The site on this phage late-transcription coactivator posed a mixed chemical problem. Its helices and loops set aromatic and aliphatic side chains among acids, amines and amides, so a binder had to cover greasy surface without burying polar groups unpartnered. All structures and binding effects described here were inferred by computation, not observed.

Target sequence: MEGKMFKNTNEFSLFIESLVVEKRISHMDAVLLYCEQNFIDPEDISGMINKNLKQKIERDMIELNYLPKKGTLDI

Starting antibody Fv: VH: EVQLQQSGPELEKPGASVKISCMASGYTFTLYFMNWVKQSNGKSLEWIGNIFTFTDDTRYNQKFKDKATLTVDKSSSTAYMQLKSLTSEDSAVYYCARNLLGFGSAGALDYWGQGTSVTVSS VL: DIVMTQSPATLSVTPGDRVSLSCRASQSIGKYLHWYQQKSHESPRLLIKYASEPNIPSRFSGSGSGSDFTLSINSVEPEDVGVYYCQNGYSRSITFGSGTKLEIK

Backbone model:
């Protein structure tokens, strides 16, 4: 799409970390919030997630005991 | 506490330029878009554009793309709007207002500056 | 651009009245409609986001989706005097309605 917001996955990850701190939410919830605010299907976000962010999201999924939730990320 | 503190009133001649500042405090400046809104005759609200303070990417209302220039200084958490080639039609109150996330499409403007009055003499 | 049409332009009421303010979008904008209050000599203040989510716990409630939206005030008080604006939050270009002025008889 016109005017990509982020140059690369590392820039996106830095933004998500700031969002986690500001909103005091999990990394998974921060990515889901970004998707909602930008009309992005969560299934399509995996290409923007670097290795470190992915690990943090996986930890969040473990804390949810892998129970299905609305907006669970597919990465 | 979130605050957006704008620069003071401006009185200018036709053809001049003005630069309005909006200093942000109480939040992570780079998480939010900064928007600018023109209020004419004390009622009509028009969105001028926004800037994503994280990347400096700008978006303008087509009506204002040749009138306004939006910039930020991250080190001082300050957004700027420059209006050029002023005419009496530019006399208005100008607000800065932030929104969380999104390239201007879904967010609500949750905090507003106090407004800056610009008067262009005829 | 998506045109936002507000009605009525002015609403004169008595304290204690329940009132409703209308906002219509020229095309569907889903739930992406926000409401603002502007009191005399103040900047606008966000009341309702996403059609119905309160930003401030209050007597204000929002309803609607698609193209027709309503802001309701359960029991009007004198401090509610001001102008109320709706905002399209769907398109890449933000647009506002022309406002509804609320005044006390």
């Amino acid at each position: 799409m016109e005017g990509k917001m982020f140059k690369n996955t590392n820039e996106f990850s830095l933004f998500i970390e700031s969002l986690v701190v500001e909103k005091r939410i999990s990394h998974m919830d921060a990515v889901l919030l970004y998707c909602e605010q930008n009309f992005i299907d969560p299934e399509d976000i995996s290409g923007m997630i670097n290795k470190n962010l992915k690990q943090k999201i996986e930890r969040d999924m473990i804390e949810l005991n892998y129970l299905p939730k609305k907006g669970t990320l597919d990465i | 506490e979130v605050q957006l503190q704008q620069s003071g009133p401006e009185l200018e001649k036709p053809g001049a330029s003005v630069k309005i500042s909006c200093m942000a405090s109480g939040y992570t400046f780079t998480l939010y878009f900064m928007n600018w809104v023109k209020q004419s005759n004390g009622k009509s609200l028009e969105w001028i554009g926004n800037i994503f303070t994280f990347t400096d990417d700008t978006r303008y209302n087509q009506k204002f793309k040749d009138k306004a220039t939006l910039t930020v200084d991250k080190s001082s958490s300050t957004a700027y709007m420059q209006l050029k080639s002023l005419t009496s039609e530019d006399s208005a109150v100008y607000y800065c207002a932030r929104n969380l996330l999104g390239f201007g499409s879904a967010g609500a403007l949750d905090y507003w500056g106090q407004g800056t009055s610009v008067t262009v003499s005829s | 651009d998506i045109v936002m049409t507000q009605s009525p332009a002015t609403l004169s009421v008595t304290p204690g009245d329940r009132v409703s303010l209308s906002c219509r979008a020229s095309q569907s904008i889903g739930k992406y409609l926000h409401w603002y209050q502007q009191k005399s000599h103040e900047s606008p203040r966000l009341l309702i986001k996403y059609a119905s989510e309160p930003n401030i716990p209050s007597r204000f409630s929002g309803s609607g989706s698609g193209s027709d939206f309503t802001l309701s005030i359960n029991s009007v008080e004198p401090e509610d005097v001001g102008v109320y604006y709706c905002q399209n939050g769907y398109s890449r270009s933000i647009t506002f309605g022309s406002g509804t002025k609320l005044e006390i008889k």

Numbering runs sequentially along each chain, not by an antibody scheme. Antibody residues are marked heavy-chain or light-chain, and unmarked residues belong to the target. Each round was compared with the parent, the best design up to that point.

## Round 1: heavy-chain Y32K

Heavy-chain Y32, in CDR-H1, hydrogen-bonded to E22. Its replacement by lysine ranked worse, and the variant could not be placed reliably on the target. Lysine could in principle pair with glutamate, but perhaps the charge did not make up for losing a rigid ring.

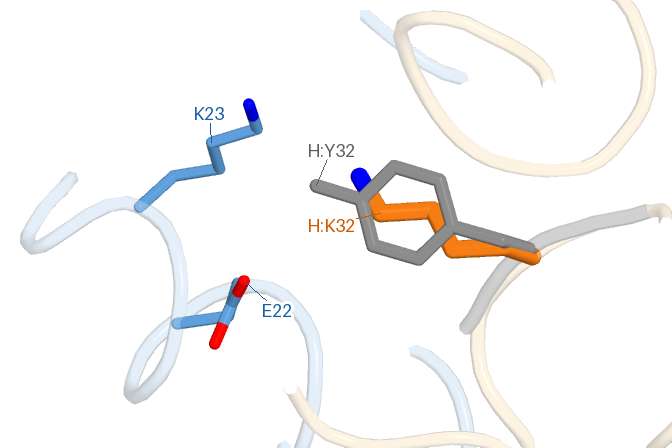
Heavy-chain Y32K is laid onto the parent's pose near E22 and K23, with the old side chain gray, the new one orange and target residues blue. These views use one predicted model apiece and draw its polar contacts as dashes; the description keeps to bonds found in a majority of the models.

## Round 2: heavy-chain T55P/L100D/A106P

Heavy-chain T55 in CDR-H2 grazed M5 and E11, while in CDR-H3 heavy-chain L100 brushed Q37 and A106 rested against F39. The combination came out behind in the prediction, with its binding mode unresolved. The prolines may have strained their loops, or the aspartate may have been costly to bury.

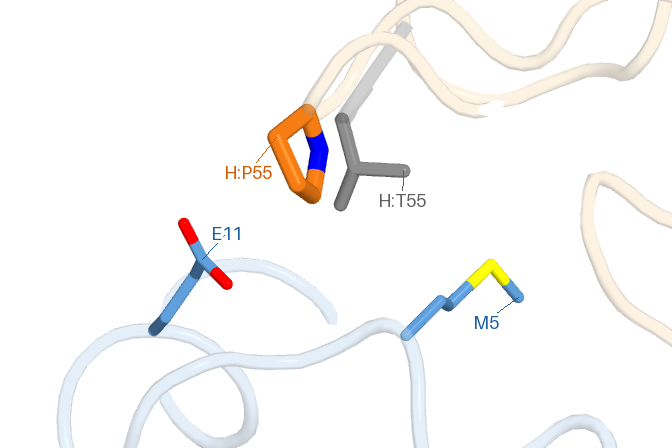
Heavy-chain T55P is shown with M5 and E11.

## Round 3: light-chain Y50F

Light-chain Y50, in CDR-L2, formed a hydrogen bond with Q37. Predicted affinity was lower with phenylalanine, and no dependable pose emerged. Since only the hydroxyl was removed, that bond probably helped anchor the starting design.

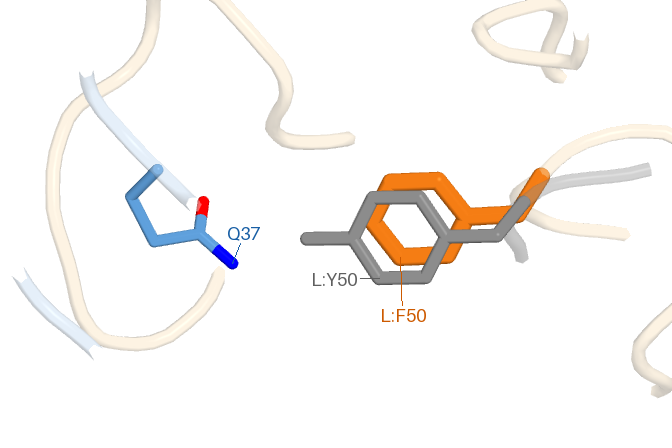
Light-chain Y50F is shown with Q37.

## Round 4: heavy-chain F54A/T55V and light-chain Y50L

Heavy-chain F54 lay against F6, E11, L14 and F15, heavy-chain T55 skimmed M5 and E11, and light-chain Y50 bonded to Q37. This variant was expected to be a weaker binder, and its placement was uncertain. Alanine could hardly cover the same hydrophobic patch, and leucine lacked the tyrosine hydroxyl, so either loss might explain the result.

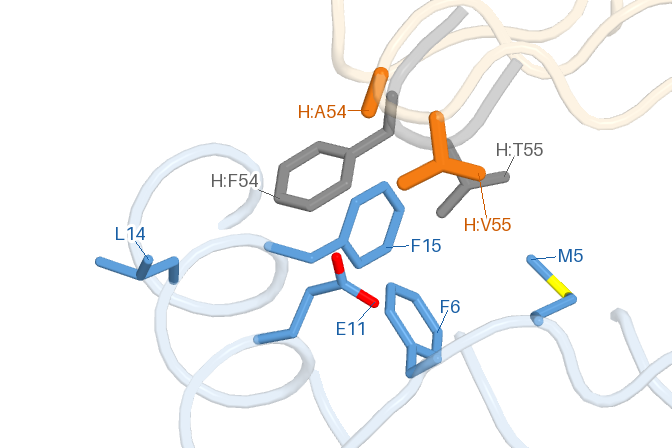
Heavy-chain F54A/T55V is laid onto the parent's pose beside M5, F6, E11, L14 and F15.

## Round 5: heavy-chain A106I

Heavy-chain A106 set its methyl group against F39. Isoleucine was predicted to be damaging and left the complex poorly defined. Although hydrophobic bulk often suits an aromatic neighbour, there may have been no room for a branched side chain.

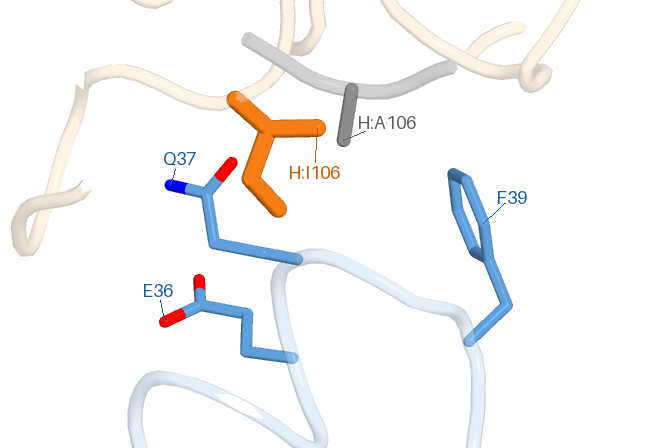
Heavy-chain A106I is shown with E36, Q37 and F39.

## Round 6: heavy-chain L31M and light-chain K31R/Y32S/Y50W

Heavy-chain L31 sat against F15, S18, L19 and E22. Light-chain K31 formed a salt bridge with E36, light-chain Y32 leaned on F39, and light-chain Y50 bonded to Q37. The set ranked worse and gave no trustworthy pose. Losing the hydroxyl near Q37 or the ring against F39 could have contributed. The starting design remained the parent.

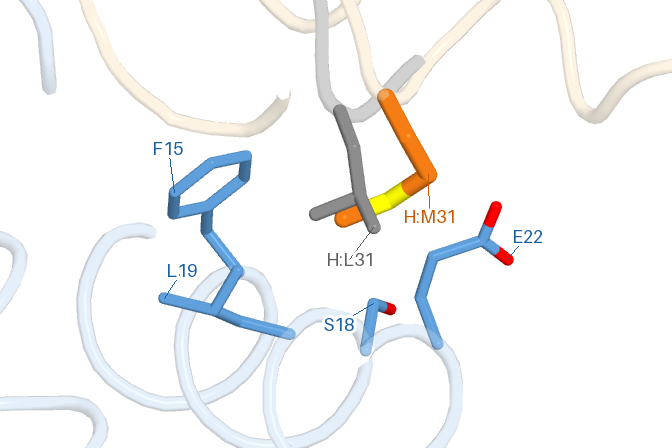
Heavy-chain L31M is shown with F15, S18, L19 and E22.

## Round 7: heavy-chain F33N

Heavy-chain F33, in CDR-H1, pressed against M5. Asparagine came out ahead in the prediction and was carried forward.

The new side chain had no persistent partner. Elsewhere, the heavy-chain G107 backbone gained a hydrogen bond to Q37, while heavy-chain Y32 lost its bond to E22 and heavy-chain S105 its packing on F39. Removing the ring may have let the loops settle differently, though the contacts alone did not explain the gain.

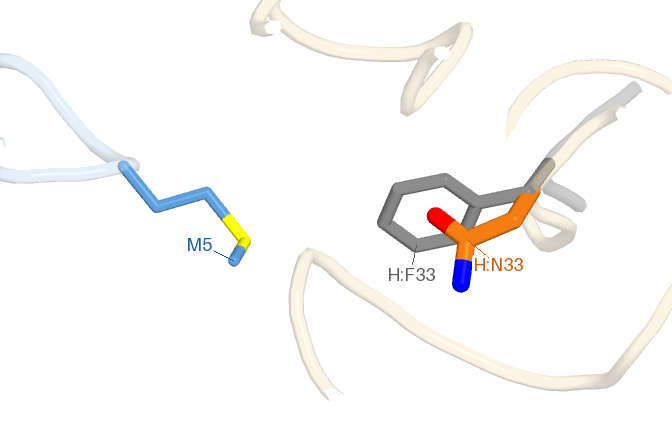
Heavy-chain F33N is shown with M5.

## Round 8: heavy-chain Y27W/F52Y and light-chain Y90L/R92I

Heavy-chain Y27 grazed E22, and heavy-chain F52 lay on F6 and F15. In CDR-L3, light-chain Y90 met F39, whereas light-chain R92 had no lasting contact. Predicted affinity was far lower, with no reliable pose. A hydroxyl pushed into the phenylalanine cluster was one possible cause, and reduced cover over F39 was another.

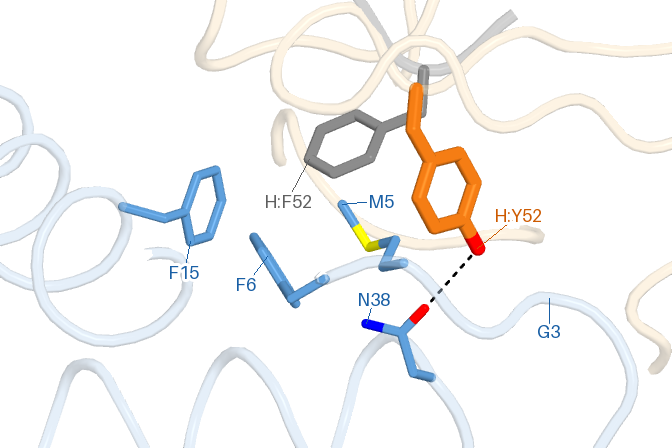
Heavy-chain F52Y is shown with G3, M5, F6, F15 and N38.

## Round 9: heavy-chain D56G/G102E/F103P/S105V

Heavy-chain D56 had no regular partner. In CDR-H3, heavy-chain G102 brushed N38, F103 packed against M5, and S105 skimmed Q37. The variant was expected to be a stronger binder and became the parent.

The pose shifted. Heavy-chain P103 now rested on L33, while the other new residues made only glancing contacts: heavy-chain G56 with K4, E102 with L33, E36 and Q37, and V105 with E36. Heavy-chain Y32 regained its bond to E22, heavy-chain F52 reached Y34, and the heavy-chain L100 backbone bonded to Q37. Packing was lost between heavy-chain L100 and K23, and between heavy-chain L101 and both F15 and Y34. A reshaped CDR-H3 may have fitted the helix better, but no single replacement could be credited.

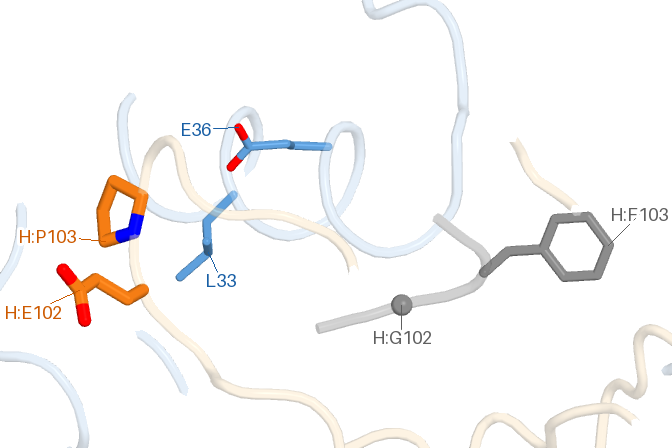
Heavy-chain F103P and G102E are shown near L33 and E36, with the old binder laid onto the new pose.

## Round 10: heavy-chain G107N and light-chain S52T/S91T

Neither heavy-chain G107 nor light-chain S52 held a steady contact in this parent, and light-chain S91 only grazed F39. Together the replacements ranked better, and all were kept.

Heavy-chain N107 packed against F39, while the light-chain threonines behaved much like the serines. The heavy-chain V105 backbone gained a bond to Q37, and heavy-chain A106 stopped packing on E36. The flat amide beside the F39 ring was a plausible contributor, although it was not tested alone.

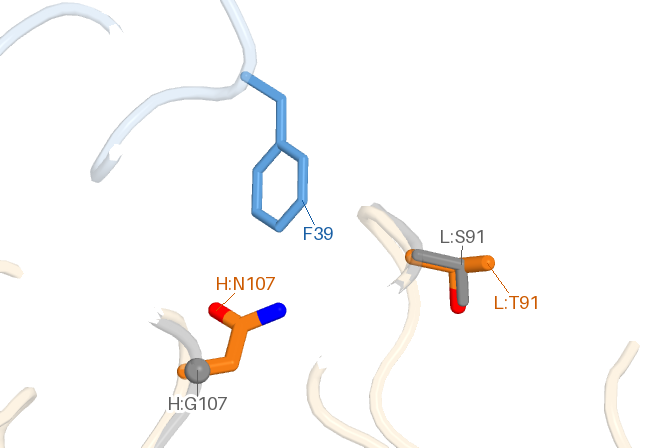
Heavy-chain G107N and light-chain S91T are shown with F39.

## Round 11: heavy-chain D57W

Heavy-chain D57, in CDR-H2, lay against K4 and hydrogen-bonded to its backbone. Tryptophan was predicted to be advantageous and entered the parent.

It packed on E2 and M5 and bonded to the G3 backbone. Heavy-chain F52 gained M5, heavy-chain F54 gained L14, and heavy-chain T55 traded packing on K4 for a bond to the M5 backbone. The heavy-chain L100 backbone bond to Q37 disappeared. Indole probably suited the target's N-terminal loop because it offered both a broad nonpolar face and a hydrogen-bond donor.

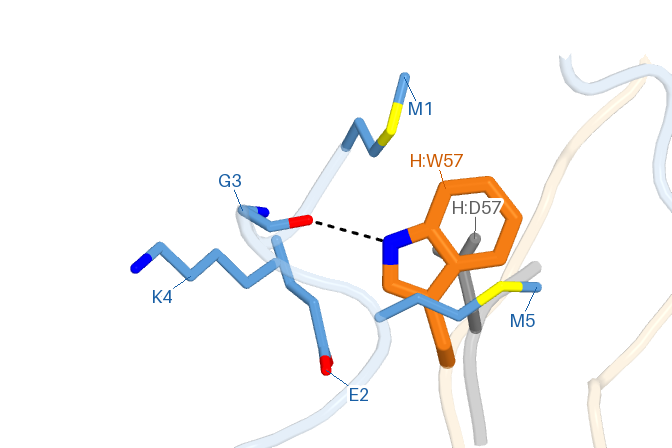
Heavy-chain D57W is shown with M1, E2, G3, K4 and M5.

## Round 12: heavy-chain N33H/F52L and light-chain G89Y

By now heavy-chain N33 hydrogen-bonded to N38, and heavy-chain F52 spanned M5, F6, F15, Y34 and N38. Light-chain G89 just reached F39. The variant fell behind in the prediction.

Heavy-chain H33 preserved the bond to N38, but heavy-chain L52 lost Y34 and N38, and light-chain Y89 only skimmed F39 despite its size. Heavy-chain R59 also lost a bond to the N38 backbone. Leucine may have been too small to bridge the cluster.

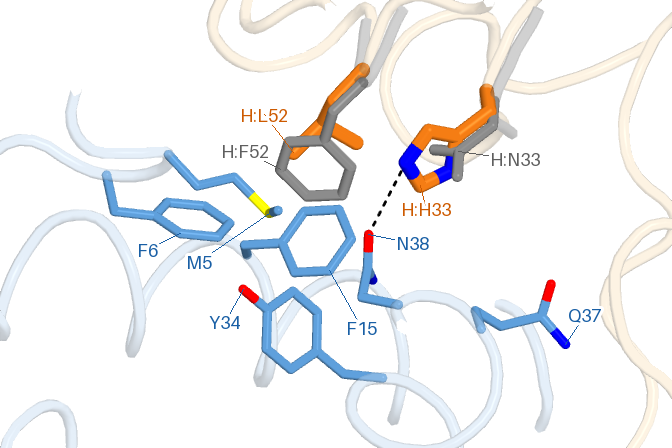
Heavy-chain F52L and N33H are shown with M5, F6, F15, Y34, Q37 and N38.

## Round 13: heavy-chain N33Q/F52L/T55P/W57N

Heavy-chain N33 bonded to N38 and F52 spanned the aromatic cluster. Heavy-chain T55 bonded to the M5 backbone and packed on M5, F6 and E11, while heavy-chain W57 engaged E2, G3 and M5. Predicted affinity dropped.

Heavy-chain Q33 bonded to N38 and the Q37 backbone, and heavy-chain L31 picked up L19. However, heavy-chain L52 merely brushed Y34 and N38, P55 kept only packing on M5 and F6, and N57 retained only M5. Heavy-chain F54 lost L14, and heavy-chain R59 lost its N38 bond. A looser CDR-H2 probably outweighed the gains.

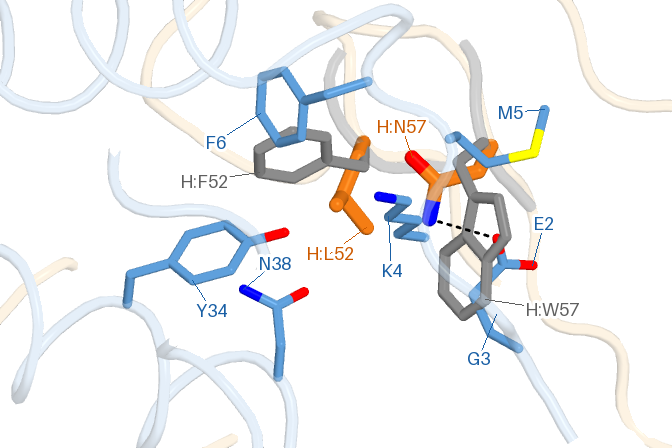
Heavy-chain F52L and W57N are shown with E2, G3, K4, M5, F6, Y34 and N38.

## Round 14: heavy-chain W57N/N99T and light-chain T91S

Heavy-chain W57 covered E2 and M5 and bonded to G3. Heavy-chain N99 lightly touched Q37, as light-chain T91 did F39. This combination ranked worse.

Heavy-chain N57 again kept only M5, and the other replaced positions stayed marginal. Both heavy-chain N33 and R59 lost their bonds to N38. The missing indole was the likeliest cause, although it was not isolated.

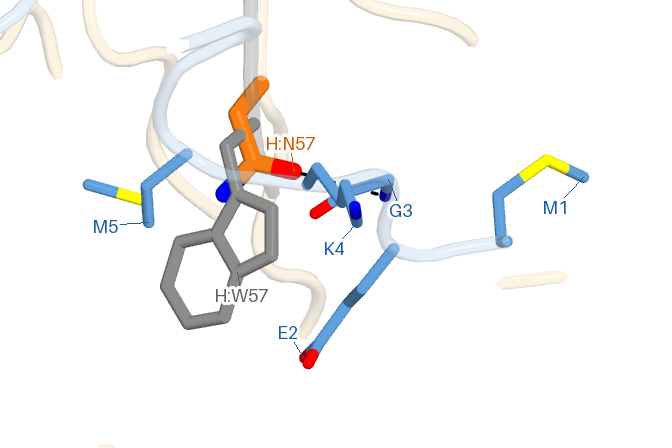
Heavy-chain W57N is shown with M1, E2, G3, K4 and M5.

## Round 15: light-chain T91I

Light-chain T91 sat at the fringe of F39. With isoleucine, the design was expected to bind more weakly.

The larger side chain still only grazed F39. The heavy-chain E102 backbone gained a bond to Q37, but light-chain R92 lost its packing on F39 and heavy-chain R59 its bond to N38. Extra bulk, or the missing hydroxyl, may have disturbed these neighbours.

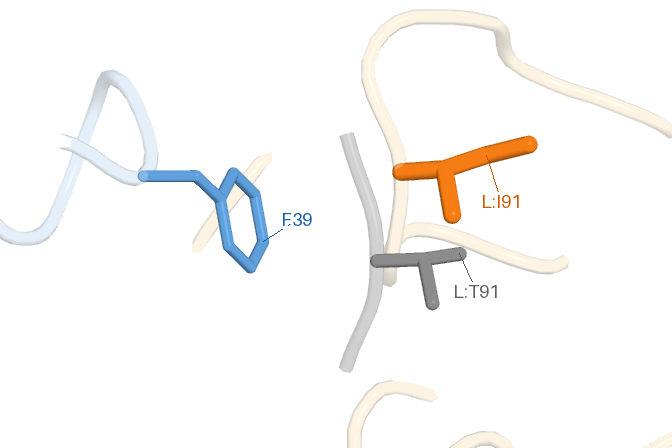
Light-chain T91I is shown with F39.

## Round 16: heavy-chain N33D/F54G/G56A/V105I

Heavy-chain N33 bonded to N38, F54 covered F6, E11, L14 and F15, and G56 had no steady partner. Heavy-chain V105 bonded to Q37 through its backbone. The variant came out far behind in the prediction and could not be positioned with confidence. As in round 4, stripping the ring from heavy-chain F54 was a suspect, though the new charge or added bulk could also have mattered.

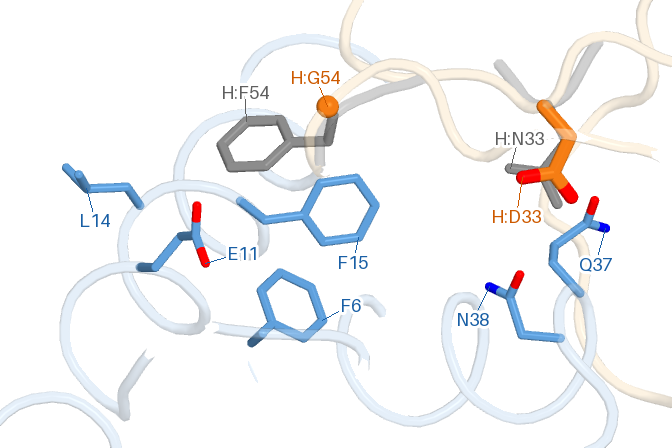
Heavy-chain F54G and N33D are laid onto the parent's pose beside F6, E11, L14, F15, Q37 and N38.

## Round 17: light-chain T91S

Light-chain T91 made only passing contact with F39. Serine was predicted to be tolerated, ranking about the same, and the parent was retained.

The faint contact persisted, so the threonine methyl seemed dispensable. This suggested that the other replacements accounted for the gain in round 10 and the loss in round 14.

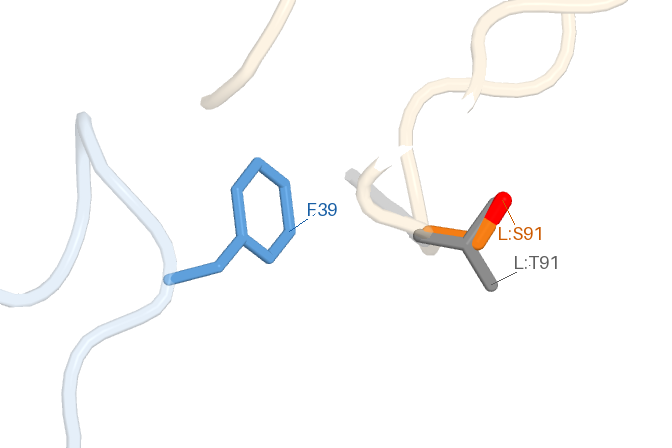
Light-chain T91S is shown with F39.

## Round 18: heavy-chain L31K/T55V/G104R and light-chain R92K

Heavy-chain L31 lay on F15, S18 and E22. Heavy-chain T55 packed on M5, F6 and E11 and bonded to the M5 backbone, and the heavy-chain G104 backbone bonded to E36. Light-chain R92 packed on F39 and bonded to its backbone. The variant ranked far worse, with no credible pose. A charge against F15, a lost threonine hydroxyl or a crowded CDR-H3 could each have been responsible.

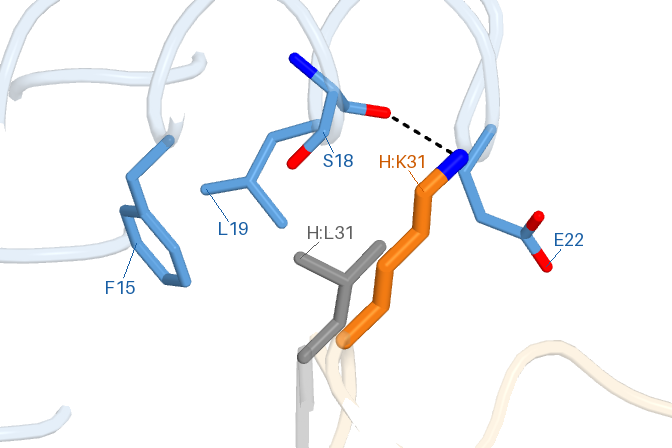
Heavy-chain L31K is shown with F15, S18, L19 and E22.

## The resulting design

The overall best was the round 11 design, carrying heavy-chain F33N/D56G/D57W/G102E/F103P/S105V/G107N and light-chain S52T/S91T. It ranked far better than the start, and its interface was predicted with confidence.

Final sequences: VH: EVQLQQSGPELEKPGASVKISCMASGYTFTLYNMNWVKQSNGKSLEWIGNIFTFTGWTRYNQKFKDKATLTVDKSSSTAYMQLKSLTSEDSAVYYCARNLLEPGVANALDYWGQGTSVTVSS VL: DIVMTQSPATLSVTPGDRVSLSCRASQSIGKYLHWYQQKSHESPRLLIKYATEPNIPSRFSGSGSGSDFTLSINSVEPEDVGVYYCQNGYTRSITFGSGTKLEIK

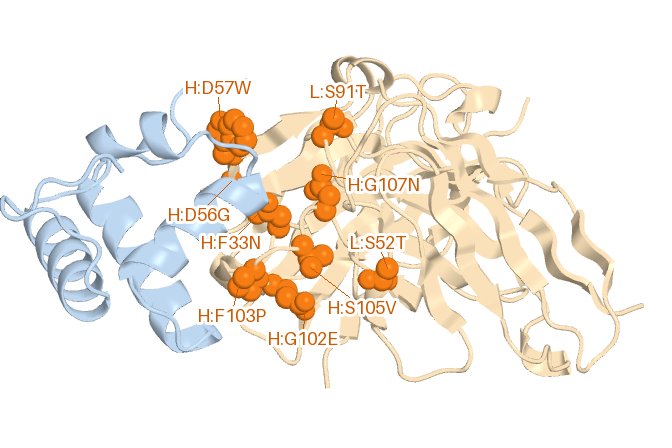
The whole final complex is shown with the target pale blue, the binder pale orange and side chains that differ from the start as orange spheres.

## What this target wanted

The predictions favored an aromatic CDR-H2 over the patch formed by M5, F6, L14, F15 and Y34, with phenylalanines at heavy-chain 52 and 54. Heavy-chain T55 and W57 combined packing with hydrogen bonds to the target's N-terminal backbone. The evidence was most direct for the tryptophan, which was introduced alone.

In CDR-H1, the favored pattern was nonpolar heavy-chain L31 against F15, hydroxyl-bearing heavy-chain T28 and Y32 toward E22, and a small amide at heavy-chain 33. That amide and heavy-chain R59 held N38. In CDR-H3, heavy-chain L101 covered L19, K23, L33 and Q37, heavy-chain P103 met L33, and the backbone of heavy-chain G104 and V105 bonded to E36 and Q37. F39 was enclosed by compact heavy-chain A106 and N107 together with light-chain R92.

On single replacements, the predictions argued against isoleucine at heavy-chain 106 or light-chain 91, where serine and threonine served about equally. In the starting design they also disfavored lysine at heavy-chain 32 and losing the light-chain Y50 hydroxyl. Shrinking the CDR-H2 aromatics was disfavored less conclusively, since it always came with other replacements.